Minibinder mutations against the bacterial ribonuclease VapC

The target is the bacterial ribonuclease VapC: MRFLIDTCVVAEWKRQRPEPAVLDWLDTLEREDMAFSILTVGELSKGILRLPEGPRRDELQAWLQELRDLYAPQILPLLFPEVEAWAEISAAAERNGTPVAAIDGLLAGTARAHGLTVATRNTVDFLPTGVPLFDPWTGAWHNR

The starting binder is an 85-residue minibinder: SLVRELHRRLRDIAERYRDEYPGQPGATRMITRLVLAIVREYLAAGGSPREAHFAVSNFLSLFDEEEFPDLKEQLYAELERVLAE

The two are predicted to dock like this:
């Protein structure tokens, strides 16, 4: 595993007009290179449940179940290693006057606990965490 | 790996054909045949039917439903037959 894939990156697989750079980058990865937070699975589920009942919602629910089944070993929990890393990151960020939103801090804690780079469009939100970041829209790296 | 190559080959088909053949007669049948050839090769090499279905689902998202109104239904119908073999 090399990358913790954020929700915005996963969502590009189902966009009609995705950013080509993002899909091109995903095509360079083996399945085993990708990891997902359990929070990311939850965010995808929440987004799908906000859709009106109907064929599109049913289709996306089935797709999310396929992703969960195929990537089961790559879906990372929130247990002691992840939460303790989150606590360290959050405390340091708050001490420095740069607090981080809870979900972003927990993703950063998960990435640190597993030695992963966070792949996200929202690199600015993660900068105070100090974890390695990659933006597949721009090709930019941060906190290497 | 087989999985990465599967996704890459399907992506190449979408990039080649989604903009060149919108609304043309026979485009759905041609695209379906190309995709199923790739899927059959993947399965013959020991690939997982579940991976194939996931990859085709992502592939279909790249096509405009108005420009290719029958592609999803036809490709899924044929894919289900291939995966049941």
């Amino acid at each position: 595993m090399r990358f913790l894939i954020d929700t915005c990156v996963v969502a590009e697989w189902k966009r009609q007009r995705p950013e080509p750079a993002v899909l091109d980058w995903l095509d360079t990865l083996e399945r085993e290179d990708m990891a997902f937070s359990i929070l990311t699975v939850g965010e995808l589920s929440k987004g799908i449940l906000r859709l009106p009942e109907g064929p599109r919602r049913d289709e996306l629910q089935a797709w999310l179940q396929e992703l969960r089944d195929l990537y089961a070993p790559q879906i990372l929990p929130l247990l002691f290693p992840e939460v303790e890393a989150w606590a360290e990151i959050s405390a340091a960020a708050e001490r420095n006057g740069t607090p981080v939103a809870a979900i972003d801090g927990l993703l950063a804690g998960t990435a640190r606990a597993h030695g992963l780079t966070v792949a996200t469009r929202n690199t600015v939100d993660f900068l105070p965490t100090g974890v390695p970041l990659f933006d597949p829209w721009t090709g930019a790296w941060h906190n290497r | 790996s087989l999985v990465r190559e599967l996704h890459r080959r399907l992506r190449d088909i979408a990039e080649r054909y989604r903009d060149e053949y919108p609304g043309q007669p026979g485009a759905t049948r041609m695209i379906t045949r190309l995709v199923l050839a790739i899927v059959r090769e993947y399965l013959a090499a020991g690939g997982s039917p579940r991976e194939a279905h996931f990859a085709v689902s992502n592939f279909l998202s790249l096509f405009d439903e108005e420009e290719f109104p029958d592609l999803k239904e036809q490709l899924y119908a044929e894919l289900e037959r291939v995966l049941a073999e």

All structures and binding effects here come from computed models of the complex, and none is measured.

Step 1 makes Tyr76→Phe in the starting binder, and predicted binding is on par with that baseline. In binder helix 4, Tyr76 only grazes target Glu59, and Phe76 has no lasting contact with the target. The hydroxyl seems to contribute little, and the baseline keeps tyrosine.

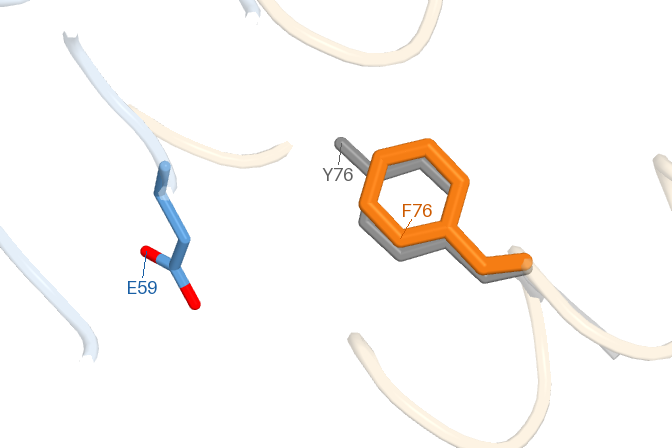
Tyr76→Phe beside target Glu59, with the old side chain in gray, the new one in orange and the target in blue. Dashes in these pictures mark polar contacts in a single prediction; the text goes by what most predictions agree on, which may be fewer bonds.

In step 2, the Arg4→Lys variant is predicted to bind about as well as the baseline and is not kept. Arg4, in binder helix 1, lies against target Asp27, Thr28 and Glu30, with a hydrogen bond to the Thr28 backbone and a salt bridge to Glu30. Lysine keeps the backbone bond and touches target Thr28, Leu29 and Glu30 without the salt bridge, which suggests that this charge pair is dispensable.

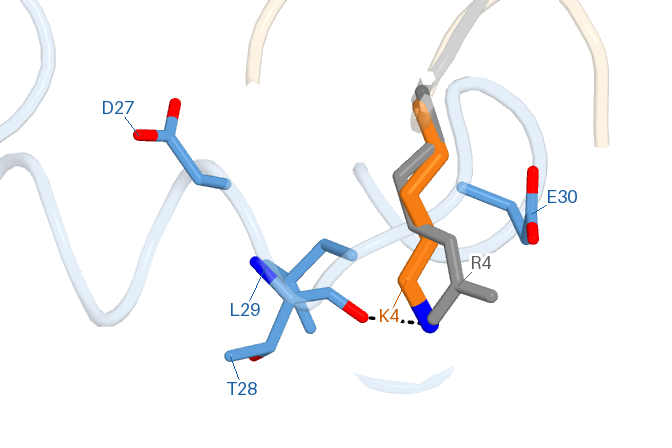
Arg4→Lys with target Asp27, Thr28, Leu29 and Glu30.

Step 3 introduces Phe54→Tyr, and the modelled association is strongly disfavored relative to the baseline. From binder helix 3, Phe54 nestles among target Trp13, Trp63, Glu66, Leu67, Leu70 and Tyr71. The variant cannot be placed reliably on the target, so its contacts are unknown. A plausible reading is that this largely hydrophobic pocket has no room or partner for a hydroxyl. Phenylalanine stays.

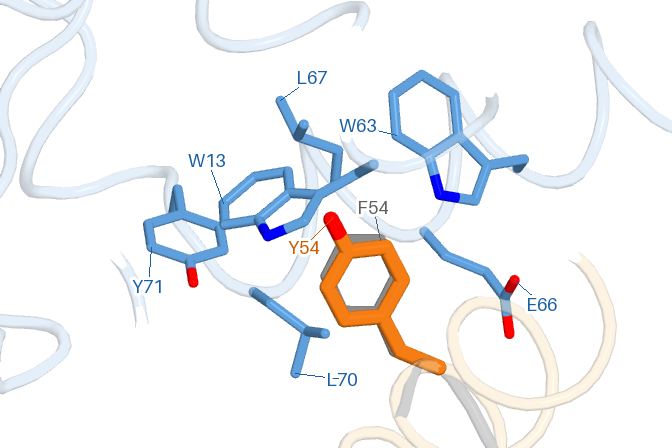
Phe54→Tyr laid onto the earlier pose, among target Trp13, Trp63, Glu66, Leu67, Leu70 and Tyr71.

After Leu62→Met in step 4, predicted binding is about the same. Either side chain rests on target Pro18 from binder helix 3, so methionine appears to supply an equivalent nonpolar contact. Elsewhere, binder Arg4 shifts its backbone hydrogen bond from target Thr28 to Asp27, and binder Glu15 no longer sits near the like charge of target Asp24. The baseline is unchanged.

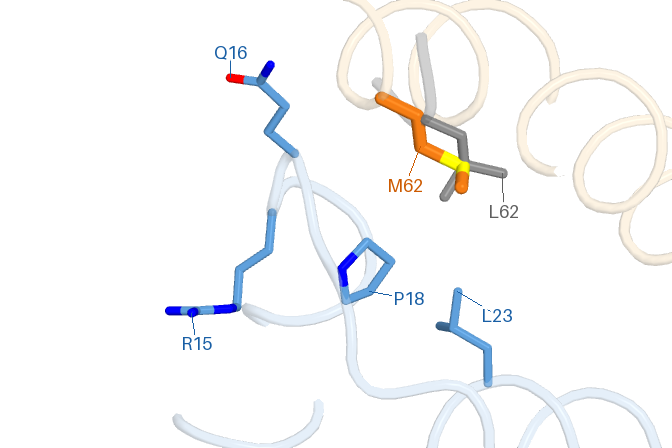
Leu62→Met with target Arg15, Gln16, Pro18 and Leu23.

Step 5 makes Arg4→Asn, and predicted binding is better than that of the baseline. Binder Asn4 gives up the salt bridge to target Glu30 and the bond to Thr28, and instead hydrogen-bonds to the backbone of target Asp27 and Leu29. A short amide that can both donate and accept hydrogen bonds may suit this exposed backbone, where a target helix ends. The gain comes although binder Ser1 loses a backbone bond to target Glu30 and binder Phe54 loses contact with target Tyr71. Binder Glu15 also leaves the vicinity of target Asp24. Asn4 joins the baseline.

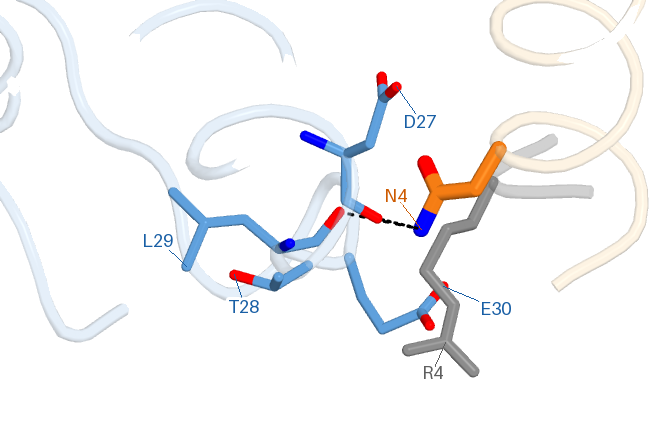
Arg4→Asn with target Asp27, Thr28, Leu29 and Glu30.

In step 6, the Asn4→Leu/Asp64→Thr variant is predicted to bind worse and is dropped. Binder Leu4 lies along target residues Asp27 to Glu30, but its side chain cannot hydrogen-bond to their backbone. In a binder loop, Thr64 makes fuller contact with target Gln16 than aspartate does. Losing the asparagine's bonds is a likely cause, although the two mutations are not separated.

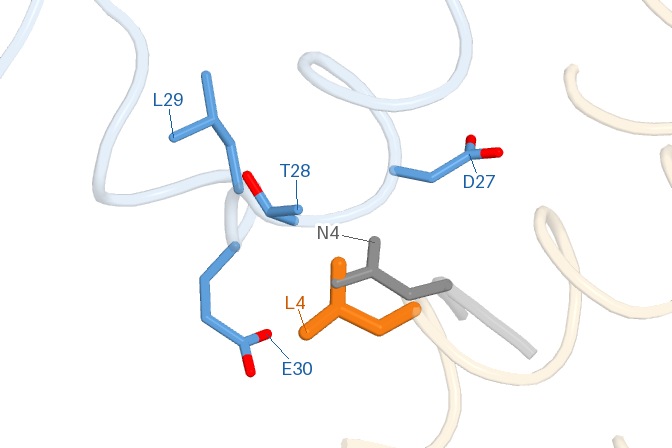
Asn4→Leu with target Asp27, Thr28, Leu29 and Glu30.

For the binder carrying Arg50→Ile/Phe63→Tyr in step 7, the computed association is strongly disfavored. Binder Arg50, in helix 3, skims target Glu66, Asp69 and Leu70, whereas isoleucine settles against Leu70. Binder loop position 63 has only marginal contact with target Gln16 with either ring. These contacts do not explain so large a loss, and neither mutation is kept.

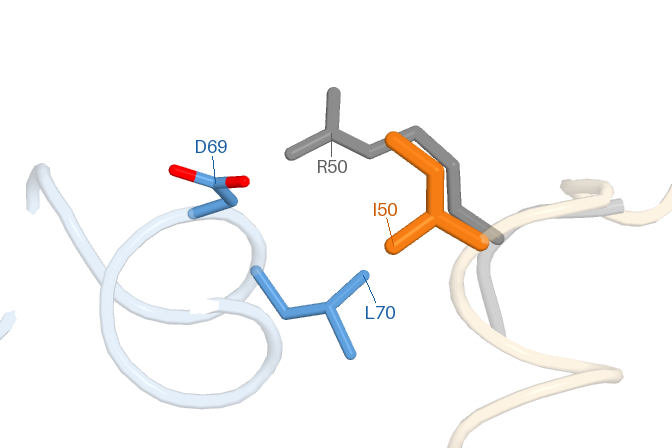
Arg50→Ile with target Asp69 and Leu70.

After Arg11→Tyr/Arg50→Lys in step 8, expected binding is about the same. In binder helix 1, Tyr11 retains the arginine's contact with target Leu23 but loses its salt bridge to Asp27. Binder Lys50 remains peripheral, just reaching target Leu70. The salt bridge appears replaceable, at least in this pairing, and the baseline keeps both arginines.

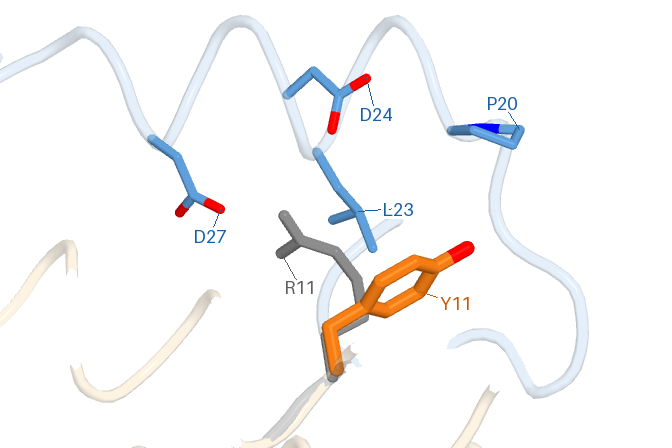
Arg11→Tyr with target Pro20, Leu23, Asp24 and Asp27.

Step 9 makes Phe54→Val, and predicted binding is far worse than that of the baseline. The binder's phenyl ring contacts target Trp13, Trp63, Glu66, Leu67 and Leu70, while the valine variant yields no trustworthy bound arrangement. Valine is hydrophobic but probably too short to fill the pocket. Together with the tyrosine result, this suggests that both size and a nonpolar tip matter. Phe54 is retained.

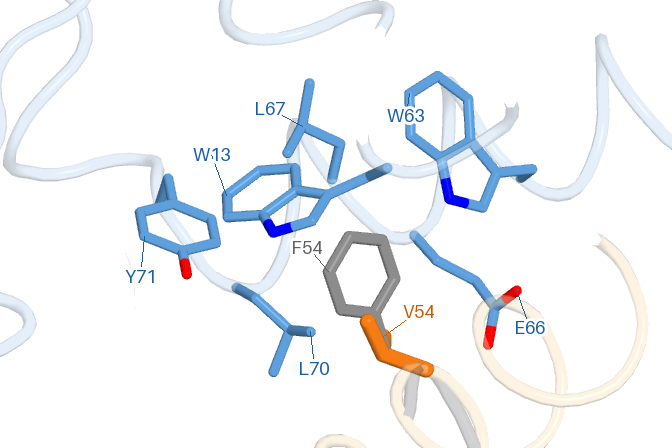
Phe54→Val laid onto the earlier pose, among target Trp13, Trp63, Glu66, Leu67, Leu70 and Tyr71.

In step 10, the Arg8→Glu variant is predicted to bind worse and is set aside. This position in binder helix 1 only brushes target Asp27 before and after, so direct contacts do not account for the loss. Charges act over a distance, however, and turning a positive side chain negative near that aspartate may replace attraction with repulsion.

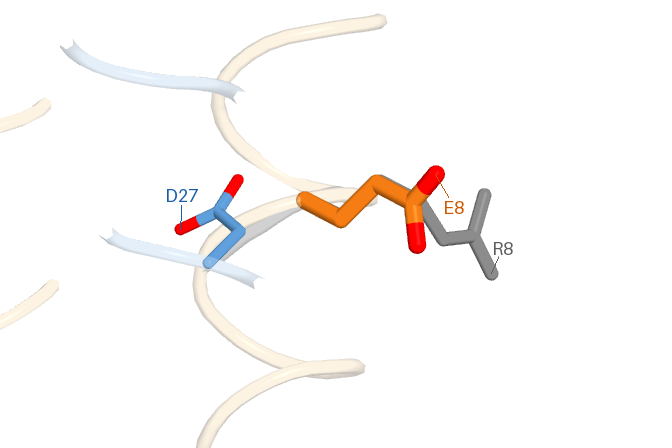
Arg8→Glu beside target Asp27.

With Asp64→Asn in step 11, the modelled association is on par with the baseline. Both versions of this binder loop residue sit at the fringe of target Gln16. Removing the charge while preserving the shape seems to matter little beside a neutral, loosely contacted partner, and Asp64 stays.

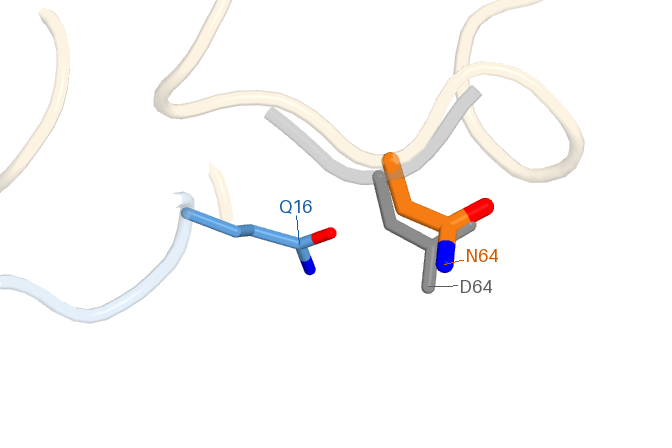
Asp64→Asn beside target Gln16.

After Glu51→Leu in step 12, predicted binding is about the same. Glu51, in binder helix 3, forms a salt bridge with target Arg31 and leans on Leu70, and leucine keeps only the latter contact. Meanwhile binder Arg8 gains contact with target Asp27, and binder His53 loses its packing against target Glu66. Nonpolar contact with Leu70 may make up for the missing charge pair. The baseline keeps glutamate.

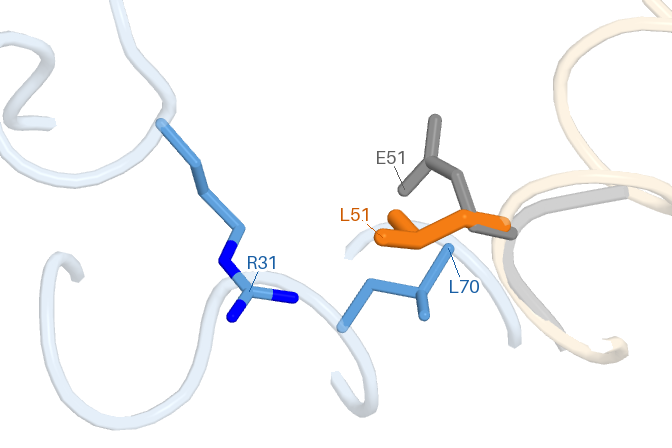
Glu51→Leu with target Arg31 and Leu70.

Step 13 makes Arg11→His/Ser61→Glu, and predicted binding is far worse than that of the baseline. Beforehand, binder Arg11 touches target Leu23 and pairs with Asp27, while Ser61 in binder helix 3 sits against target Lys14 and hydrogen-bonds to it. The variant has no dependable docked structure and is discarded. Since tyrosine is tolerated at position 11 in step 8, crowding by the larger, charged Glu61 is a reasonable suspicion, but histidine could also be responsible.

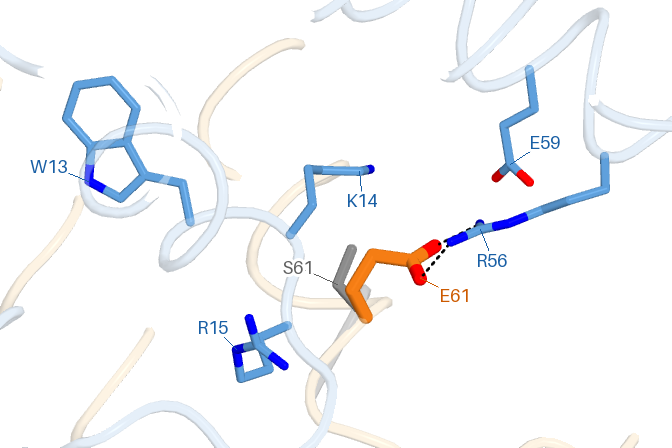
Ser61→Glu with target Trp13, Lys14, Arg15, Arg56 and Glu59.

In step 14, the Phe54→Val/Glu65→Asp variant is predicted to bind far worse and is not kept. It removes the binder's ring from the pocket around target Trp13 and Trp63, and shortens an acidic binder loop residue near target Glu59. The model finds no convincing placement. Valine alone has a similar effect in step 9, so it is probably enough to explain the loss, and Asp65 does not rescue it.

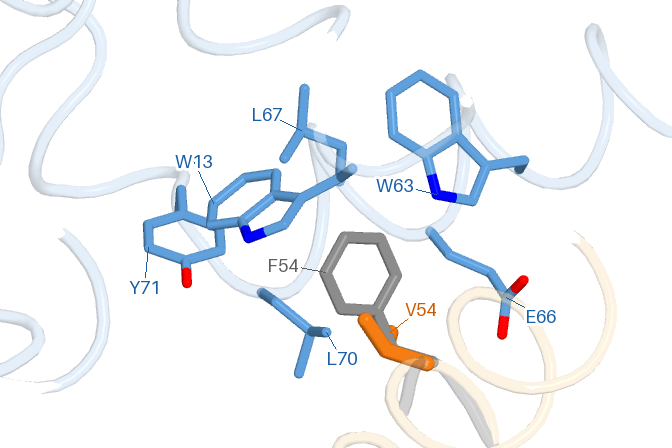
Phe54→Val from the double mutant, laid onto the earlier pose among target Trp13, Trp63, Glu66, Leu67, Leu70 and Tyr71.

For the binder carrying Leu6→Phe in step 15, the computed association is on par with the baseline. Neither side chain at this position in binder helix 1 engages the target consistently. A hydrogen bond from binder Ser57 to target Lys14 disappears at no evident cost. Leu6 remains.

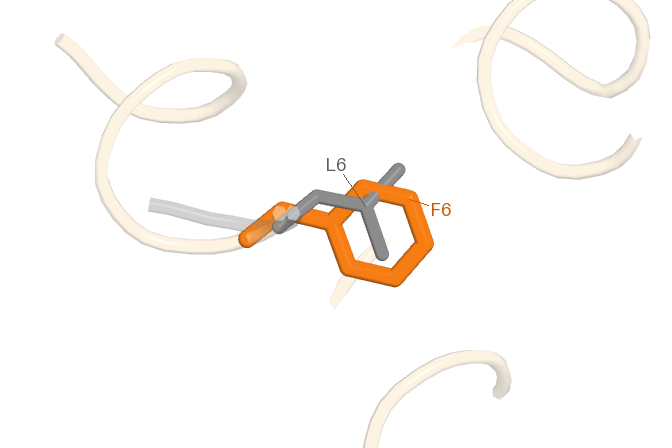
Leu6→Phe, with no target residue close enough to be drawn.

After Glu51→Ile in step 16, predicted binding is weaker, and glutamate again stays. Binder Ile51 loses the salt bridge and scarcely reaches either target Arg31 or Leu70. Leucine also lacks the charge, yet keeps its Leu70 contact and is tolerated. The difference is therefore likely one of shape: isoleucine branches next to the backbone and seems unable to replace either of the glutamate's interactions.

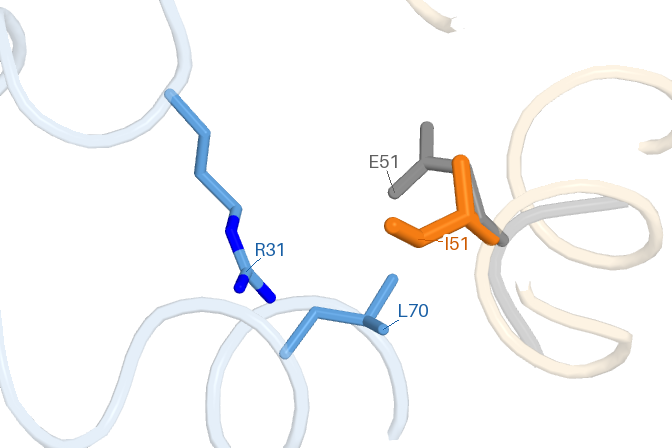
Glu51→Ile with target Arg31 and Leu70.

Step 17 makes Arg8→Asn/Lys72→Arg, and predicted binding is worse than that of the baseline. Binder position 8 stays in faint contact with target Asp27. In binder helix 4, Arg72 preserves the lysine's packing and salt bridge with target Glu59 and avoids its closeness to target Arg56, while binder Tyr76 gains a hydrogen bond to that glutamate. These contacts do not explain the decline. Losing the positive charge at position 8 would fit step 10, but that effect is not isolated here. Neither mutation is kept.

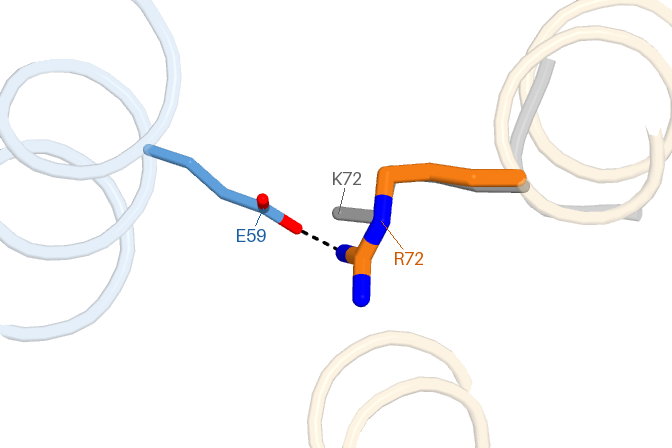
Lys72→Arg beside target Glu59.

In step 18, the His7→Arg/Leu62→Met variant is predicted to bind better. In binder helix 1, His7 only grazes target Asp27, whereas the longer arginine hydrogen-bonds to target Tyr71. Binder Met62 rests on target Pro18 as leucine does. Elsewhere, binder Arg8 gains contact with target Asp27, and binder Phe54 gains a backbone hydrogen bond to target Glu66. Binder Ser57 and Ser61 each lose a hydrogen bond to target Lys14, with Ser61 now bonding to the backbone of target Trp13. Met62 alone is neutral on the earlier baseline in step 4, which points toward Arg7, although a joint effect remains possible. Both mutations join the baseline.

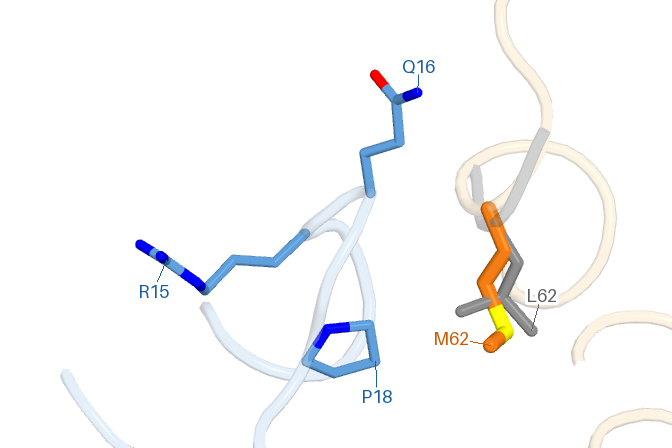
Leu62→Met with target Arg15, Gln16 and Pro18.

With Glu65→Asp in step 19, the modelled association is on par with the baseline. Glu65, in a binder loop, sits near the like charge of target Glu59, and the shorter aspartate has no persistent target contact. Separating the charges brings no clear gain, perhaps because water already screens them. Glu65 stays.

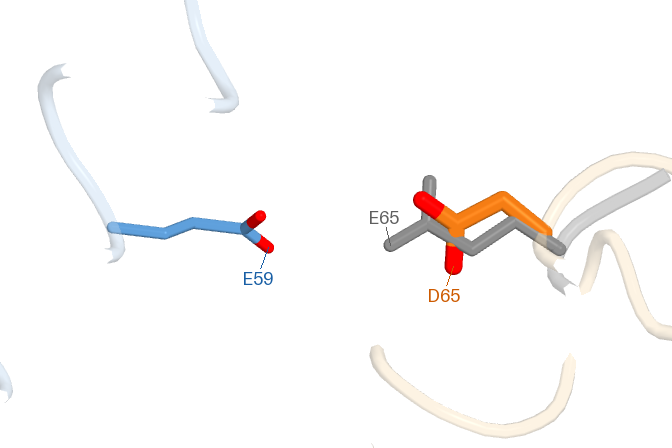
Glu65→Asp with target Glu59.

The best design overall is the baseline from step 18, which carries Arg4→Asn/His7→Arg/Leu62→Met. It is predicted to bind far better than the starting binder, and its interface is modelled with confidence.

Its sequence is: SLVNELRRRLRDIAERYRDEYPGQPGATRMITRLVLAIVREYLAAGGSPREAHFAVSNFLSMFDEEEFPDLKEQLYAELERVLAE

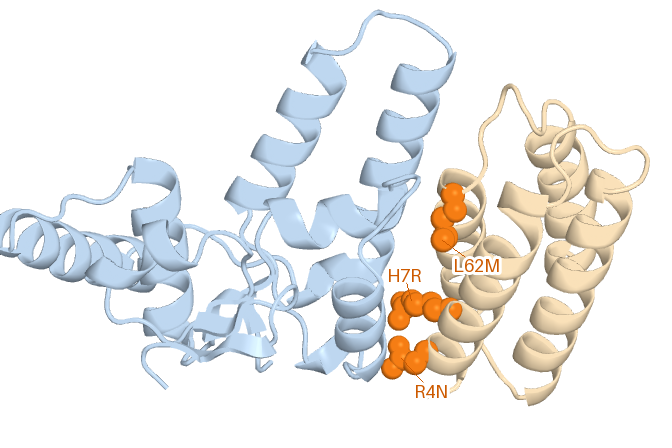
The whole final complex, with the target in pale blue, the binder in pale orange and the side chains of Asn4, Arg7 and Met62 as orange spheres.

Against this target, the predictions favor a binder anchored by Phe54 in the pocket formed by target Trp13, Trp63, Glu66, Leu67 and Leu70. Around it, binder His53 and Asn58 hydrogen-bond to target Glu66 and Trp63 respectively, though neither is tested by mutation. Binder position 51 appears to need a side chain that reaches target Leu70, such as glutamate or leucine, and position 62 accepts leucine or methionine against target Pro18. In binder helix 1, the predictions favor a short amide at position 4 for the backbone of target Asp27 and Leu29, Arg7 reaching target Tyr71 (tested only with Met62), and a positive charge at position 8 near target Asp27.

The predictions most clearly disfavor shrinking binder Phe54 to valine or adding a hydroxyl to it, followed by glutamate at position 8 and isoleucine at 51. The pairs Arg50→Ile/Phe63→Tyr and Arg11→His/Ser61→Glu are strongly disfavored, and Asn4→Leu/Asp64→Thr and Arg8→Asn/Lys72→Arg less so, without a single culprit being established. The single mutations tried at the peripheral binder positions 6, 64, 65 and 76 leave predicted binding about where it is.